User: Which surface does this nanobody cover on its target, 30S ribosomal protein S20 from Streptophytina?

Target: MSTRMKKVLTALEGLRKKPDLGEEDIGPIEKLIADAYSIIDKSAKVGTIHRNKASRRKSRLARAKRTLLMQAGLYTPAPAAGAGVEAVAA

Starting binder: QVQLQESGGGLVQAGGSLRLSCAASGSSSRILYSGWYRQAPGKEREFVAGIGYLGNTNYADSVKGRFTISRDNAKNTVYLQMNSLKPEDTAVYYCAVAKRVRFNKDRPDEEYMSYWGQGTQVTVSS

A model of the two together, with the target as the first chain:
């Protein structure tokens, strides 16, 4: 597991130990994930990892964030594939 | 500080429709959950519908299939479309928002709703 992925997952675990999630917690997590995505993309571009591995790592990070938001009551998983999930911009 | 202004209330015949609006102004910090509550005379305030930061929605059983909550982020406005109105829907409707949410709940507890509008009266006549 890369250092950037560990940083994201550790931050998410730390948030889950708090009694609640505040709006101020969202921005820093999104920045950590964006930084991790940037490193994963660079690694795939230069061939350090396969593109399939890069895709799986990104999916893991996205799923971890969604899990936190589901536990906070802010996200409900979409039903069957093919149904769009409403994108919510802050 | 968030300031909320409800509009769209009024008198309507049973079976009719109304659309409530809740415009948010003030702080630019993010709102995690927006909800509609209502209070009829002599009753406790109750949850009606809510919408989360990522668009998930919740409805009270008494309004499912008749009411639809939605949000327009460009206008910082949340709507409640109320169809097939019944006399028991008569109440003062309040919008409220939360900037914090408790883990392991389907929606924020009412106590987490830190900012409230002044309310708008909805009256459904038979």

Advisor: It covers two neighbouring stretches, Leu15 to Glu30 and Leu68 to Thr76, where helices and adjoining loops present leucines, acidic side chains and exposed backbone. All structures and outcomes here are computed predictions, not measurements.

User: What does the binder mutation Y112G do?

Advisor: It is predicted to diminish binding. Tyr112 in CDR3 rests against target Asp20 and hydrogen-bonds to it, whereas glycine makes no lasting contact.

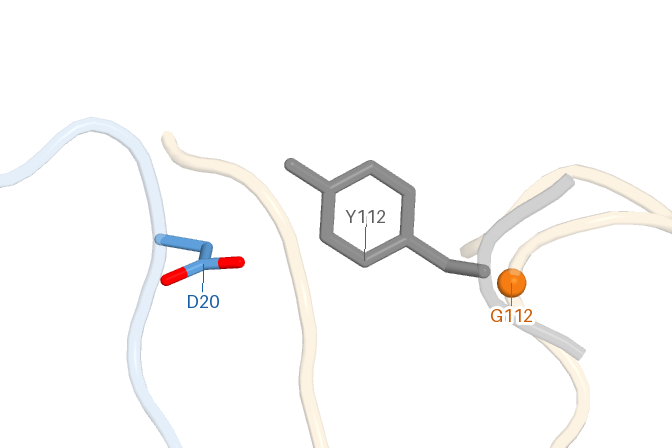
Y112G beside target Asp20, with the old side chain gray, the new orange and target residues blue. Dashes in these pictures mark polar contacts in a single prediction; the text follows the consensus of the predictions, so the two can differ.

User: And R102L, in the same loop?

Advisor: That is predicted to be very harmful. Arg102 only grazes target Pro19, Asp20, Gln71 and Ala72, yet with leucine the binder cannot be placed reliably. Those light contacts don't explain the loss.

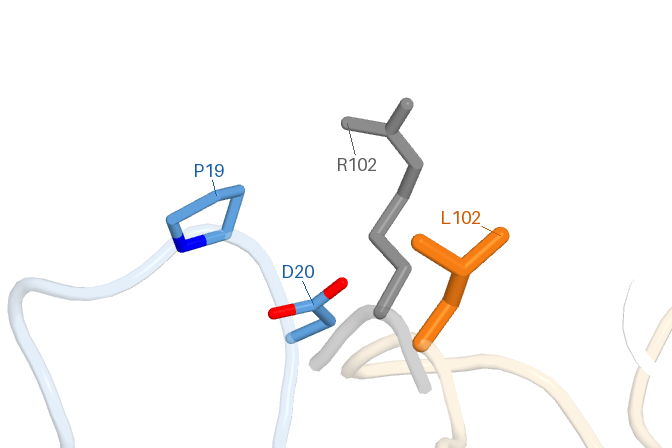
R102L near target Pro19 and Asp20.

User: What about L32I with R100Y?

Advisor: The pair is predicted to diminish binding sharply. Leu32 in CDR1 contacts target Gly22, Glu23 and Leu74, while Arg100 in CDR3 forms salt bridges with target Asp20 and Glu24. No dependable arrangement emerges afterwards. Lost charge pairing may contribute, but neither mutation is isolated.

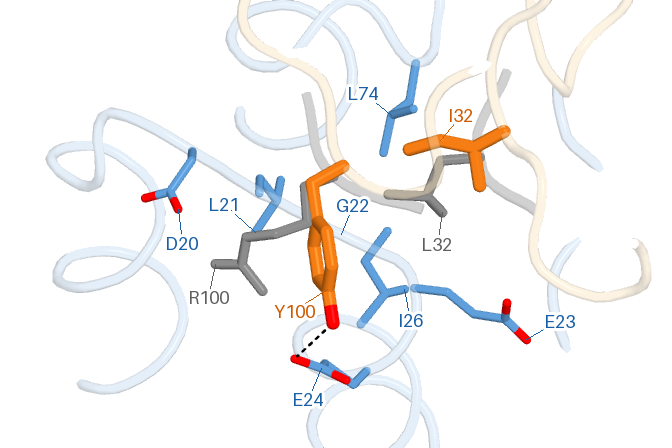
L32I and R100Y with target Asp20 to Glu24, Ile26 and Leu74.

User: How does R102D fare?

Advisor: It is predicted to be very harmful, leaving the binder's placement uncertain. Aspartate might repel target Asp20, but that cannot explain leucine's similar result, so loop shape may matter.

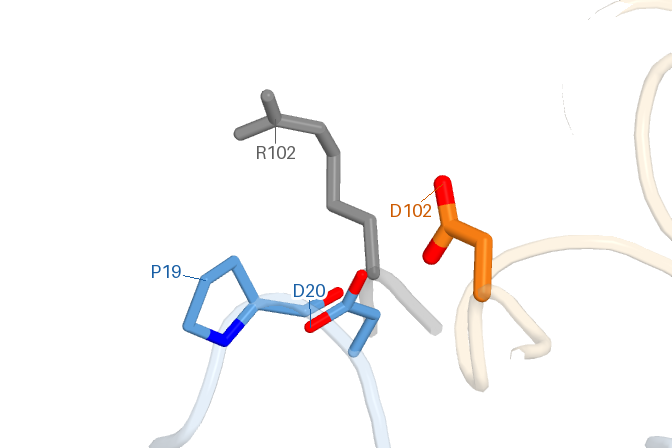
R102D near target Pro19 and Asp20.

User: And N56T with F103R?

Advisor: Together they are predicted to diminish binding greatly, and no reliable complex results. Asn56 in CDR2 originally lies along target Gly73 to Thr76, and Phe103 in CDR3 nestles among target Leu15, Leu21, Leu68 and Ala72. Burying a charge there is plausibly costly, though this step doesn't separate the mutations.

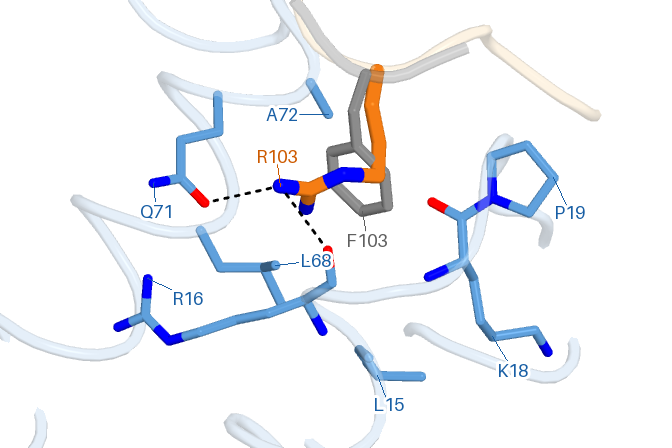
F103R among target Leu15, Arg16, Leu68 and Ala72.

User: What happens with L32G?

Advisor: It is predicted to be harmful. Glycine gives up leucine's contacts with target Gly22 and Glu23 and only skims Leu74. Binder Ile31 picks up nearby contacts, but binder Arg30 and Tyr53 lose target Ile26, and Tyr53 its hydrogen bond to target Glu30. Leucine's bulk probably supports the surrounding loops.

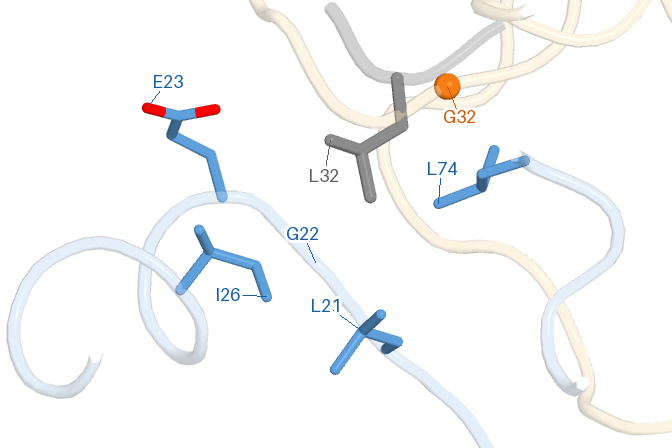
L32G near target Gly22, Glu23, Ile26 and Leu74.

User: What of N56S plus R102G?

Advisor: This step is predicted to be harmless, without improving anything. Ser56 hydrogen-bonds to the target backbone at Gly73 and Leu74, and Gly102 stays peripheral. Arginine therefore seems dispensable at 102, at least in this pairing. The start remains the best design so far.

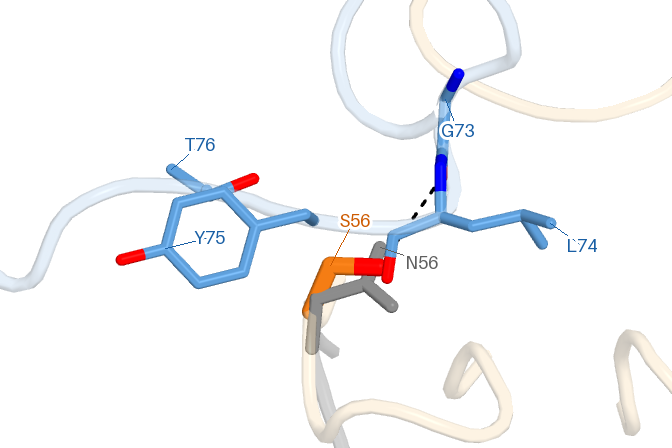
N56S along target Gly73 to Thr76.

User: And L54Y with N56T?

Advisor: These CDR2 mutations are predicted to boost binding. Tyr54 keeps leucine's contacts with target Leu69 and Tyr75, adds Leu74 and hydrogen-bonds to Glu30. Thr56 trades a hydrogen bond with target Gly73 for one with Thr76. Both combine nonpolar surface with a hydroxyl, which may suit this mixed patch. The pair carries forward as the best design so far.

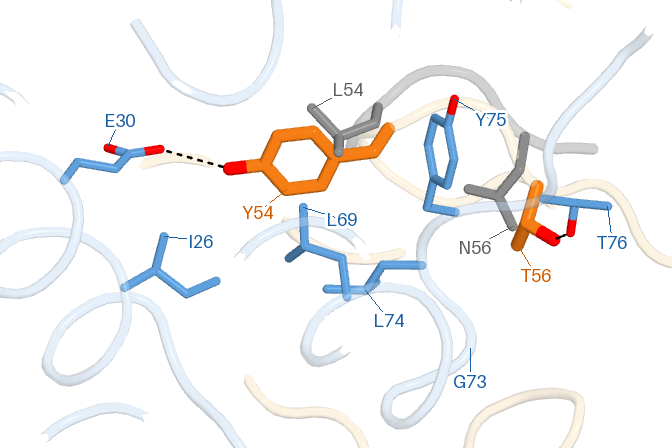
L54Y and N56T with target Glu30, Leu69 and Gly73 to Thr76.

User: From there, what do T56M and F103V do?

Advisor: They are predicted to leave binding about the same and aren't kept. Met56 spreads along target Gly73 to Thr76, while Val103 retains target Leu21 but loses Leu15, Leu68, Gln71 and Ala72. A gain could be masking a loss.

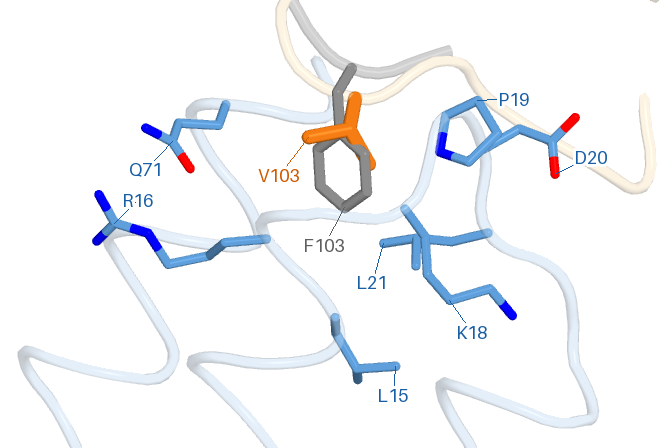
F103V near target Leu15, Arg16, Leu21 and Gln71.

User: How about K99T?

Advisor: The predicted effect is neutral, so lysine stays. Either residue at this CDR3 position only brushes target Leu21 to Glu23.

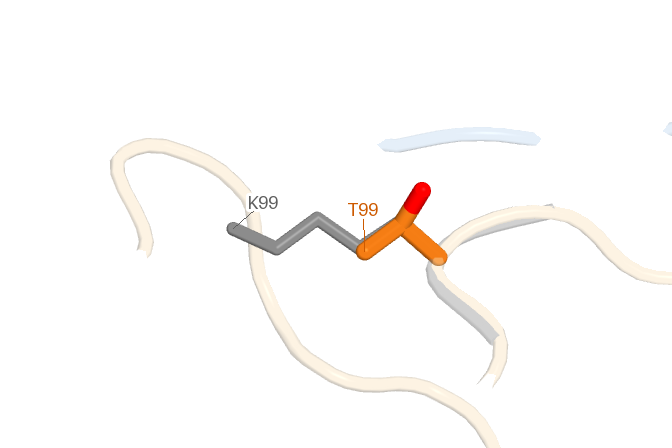
K99T, with no target residue close enough to draw.

User: And D106V?

Advisor: It is predicted to be harmless, but isn't retained. Charged or nonpolar, this CDR3 residue scarcely reaches target Gly73.

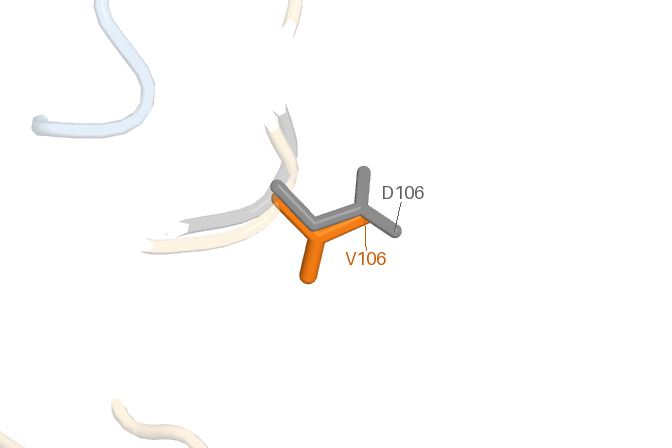
D106V, with no target residue near enough to show.

User: What does Y53F change?

Advisor: Predicted binding holds steady, and tyrosine stays. In the best design so far, this CDR2 ring merely skims target Leu74, with or without its hydroxyl.

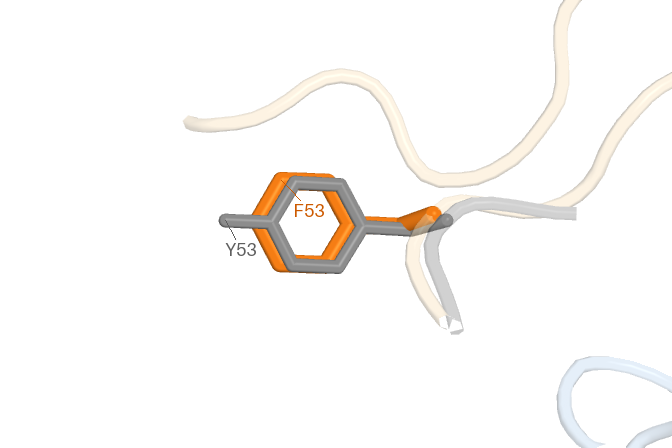
Y53F, with no target residue within drawing range.

User: What if Y53F comes with R100I?

Advisor: That combination is predicted to diminish binding. Arg100's salt bridges to target Asp20, Glu24 and Asp25 vanish, leaving isoleucine against Asp20, and binder Tyr112 also loses its hold on that aspartate. Since Y53F alone is neutral, R100I is the likely cause: this acidic patch appears to favor a positive partner.

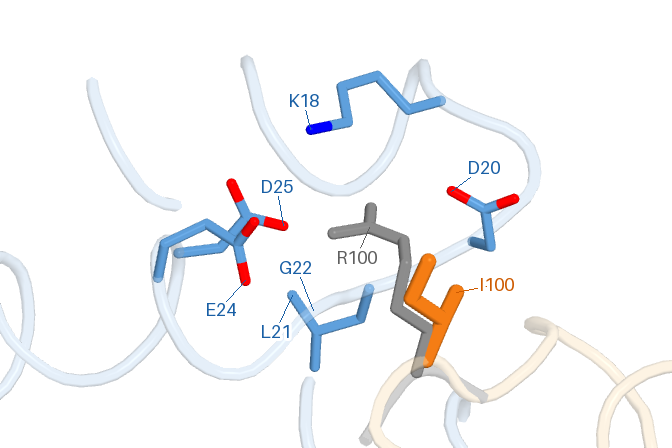
R100I facing target Lys18, Asp20, Glu24 and Asp25.

User: And Y54H with R102F?

Advisor: They are predicted to be very harmful. Tyr54 engages target Glu30, Leu69, Leu74 and Tyr75 beforehand, but the variant has no trustworthy placement to compare. The result resembles R102L, although histidine may also contribute.

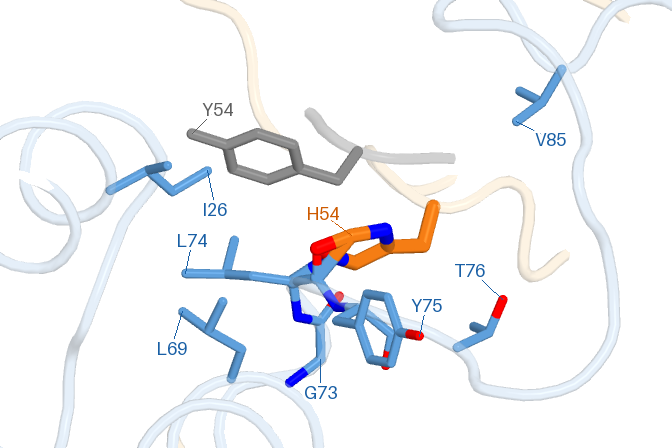
Y54H near target Ile26, Leu69, Leu74 and Tyr75.

User: What about D106N?

Advisor: No real change in binding is predicted, so aspartate remains. Asparagine likewise makes only glancing contact with target Gly73.

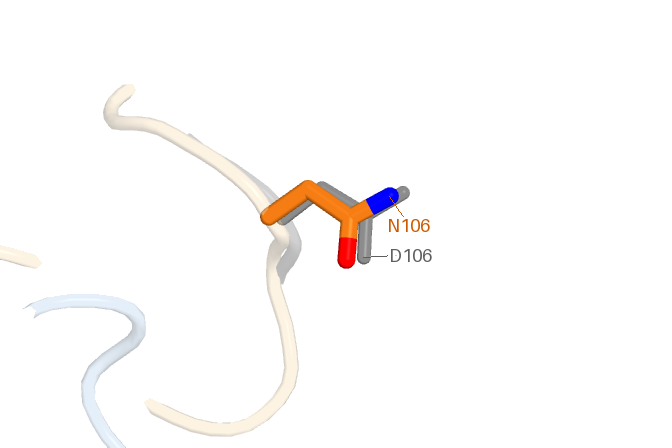
D106N, with no target residue close enough to appear.

User: How does G52T fare?

Advisor: It is predicted to be helpful. Gly52 in CDR2 hardly reaches target Leu74, whereas threonine presses against it and hydrogen-bonds to its backbone. Binder Phe103 also gains contact with target Pro19. These gains apparently outweigh binder Tyr54 losing target Glu30 and Tyr75. G52T joins the best design so far.

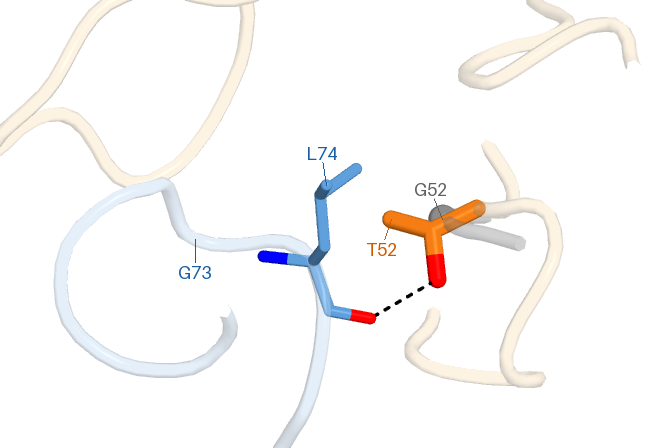
G52T beside target Gly73 and Leu74.

User: And F103L with R107P?

Advisor: This CDR3 pair is predicted to be harmless, but isn't adopted. Leu103 loses target Leu15, Leu21 and Leu68, while Pro107 meets target Gly73, where arginine has no stable contact. A smaller nonpolar residue at 103 again seems tolerable in combination.

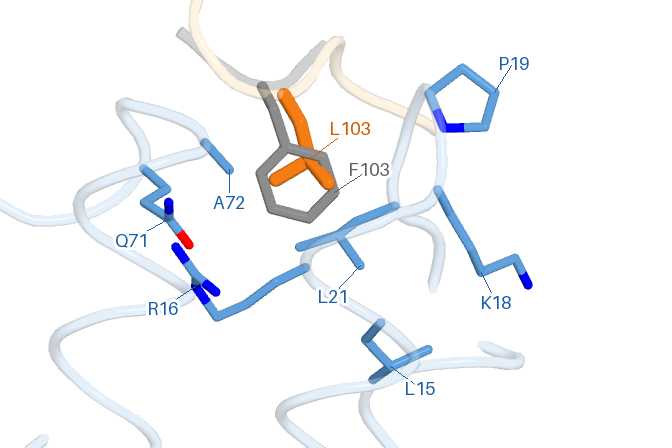
F103L among target Leu15, Pro19, Leu21 and Ala72.

User: What do L32W and T52R do?

Advisor: They are predicted to diminish binding severely. Trp32 keeps leucine's partners and adds target Glu23, while Arg52 hydrogen-bonds to the backbone of target Gly73 instead of Leu74. The contacts alone don't explain so large a drop, though crowding around target Leu74 is possible.

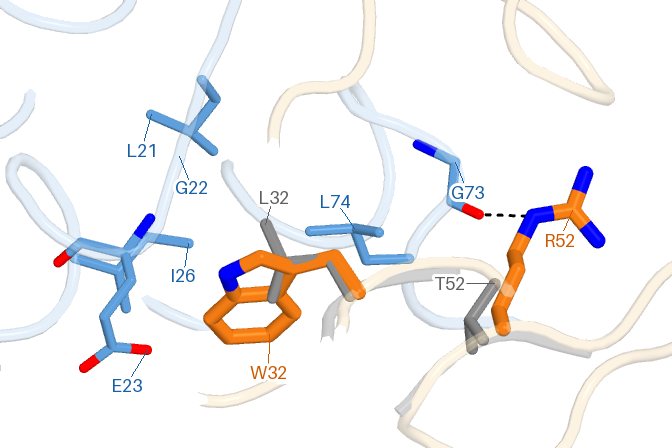
L32W and T52R with target Glu23, Ile26, Gly73 and Leu74.

User: Which design comes out best, and what does this target want?

Advisor: The best carries G52T, L54Y and N56T. It is predicted to bind far better than the start, with moderate confidence in its modelled interface.

Final binder: QVQLQESGGGLVQAGGSLRLSCAASGSSSRILYSGWYRQAPGKEREFVAGITYYGTTNYADSVKGRFTISRDNAKNTVYLQMNSLKPEDTAVYYCAVAKRVRFNKDRPDEEYMSYWGQGTQVTVSS

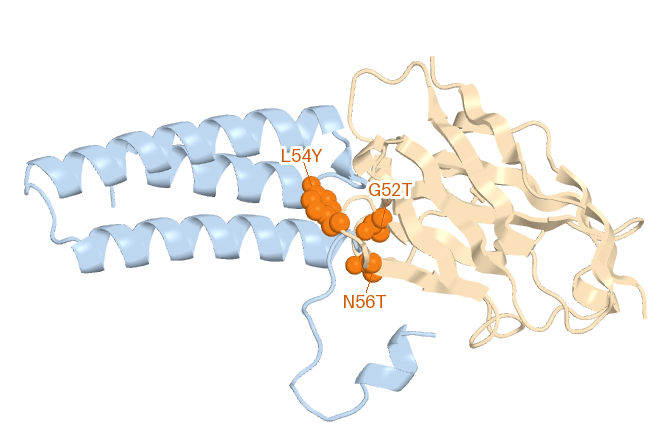
The final complex, with the target pale blue, the binder pale orange and side chains that differ from the start as orange spheres.

The predictions favor compact hydrogen-bonding side chains at binder positions 52 and 56, along target Leu74 to Thr76, with tyrosine at 54 and leucine at 32 covering the nearby nonpolar surface. The target's acidic patches suit binder Arg30 and Arg100, with binder Tyr112 holding target Asp20. Binder Val101, Phe103 and Asn104 pair with the target backbone, and position 103 appears to want a nonpolar side chain, phenylalanine reaching furthest among the target's leucines.

Binder positions 53, 99 and 106 tolerate the mutations tried. The predictions argue against glycine at 32 or 112, leucine or aspartate at 102, and losing the charge at 100. Less certainly, because the evidence comes from paired mutations, they also disfavor arginine at 103 and bulky residues at both 32 and 52.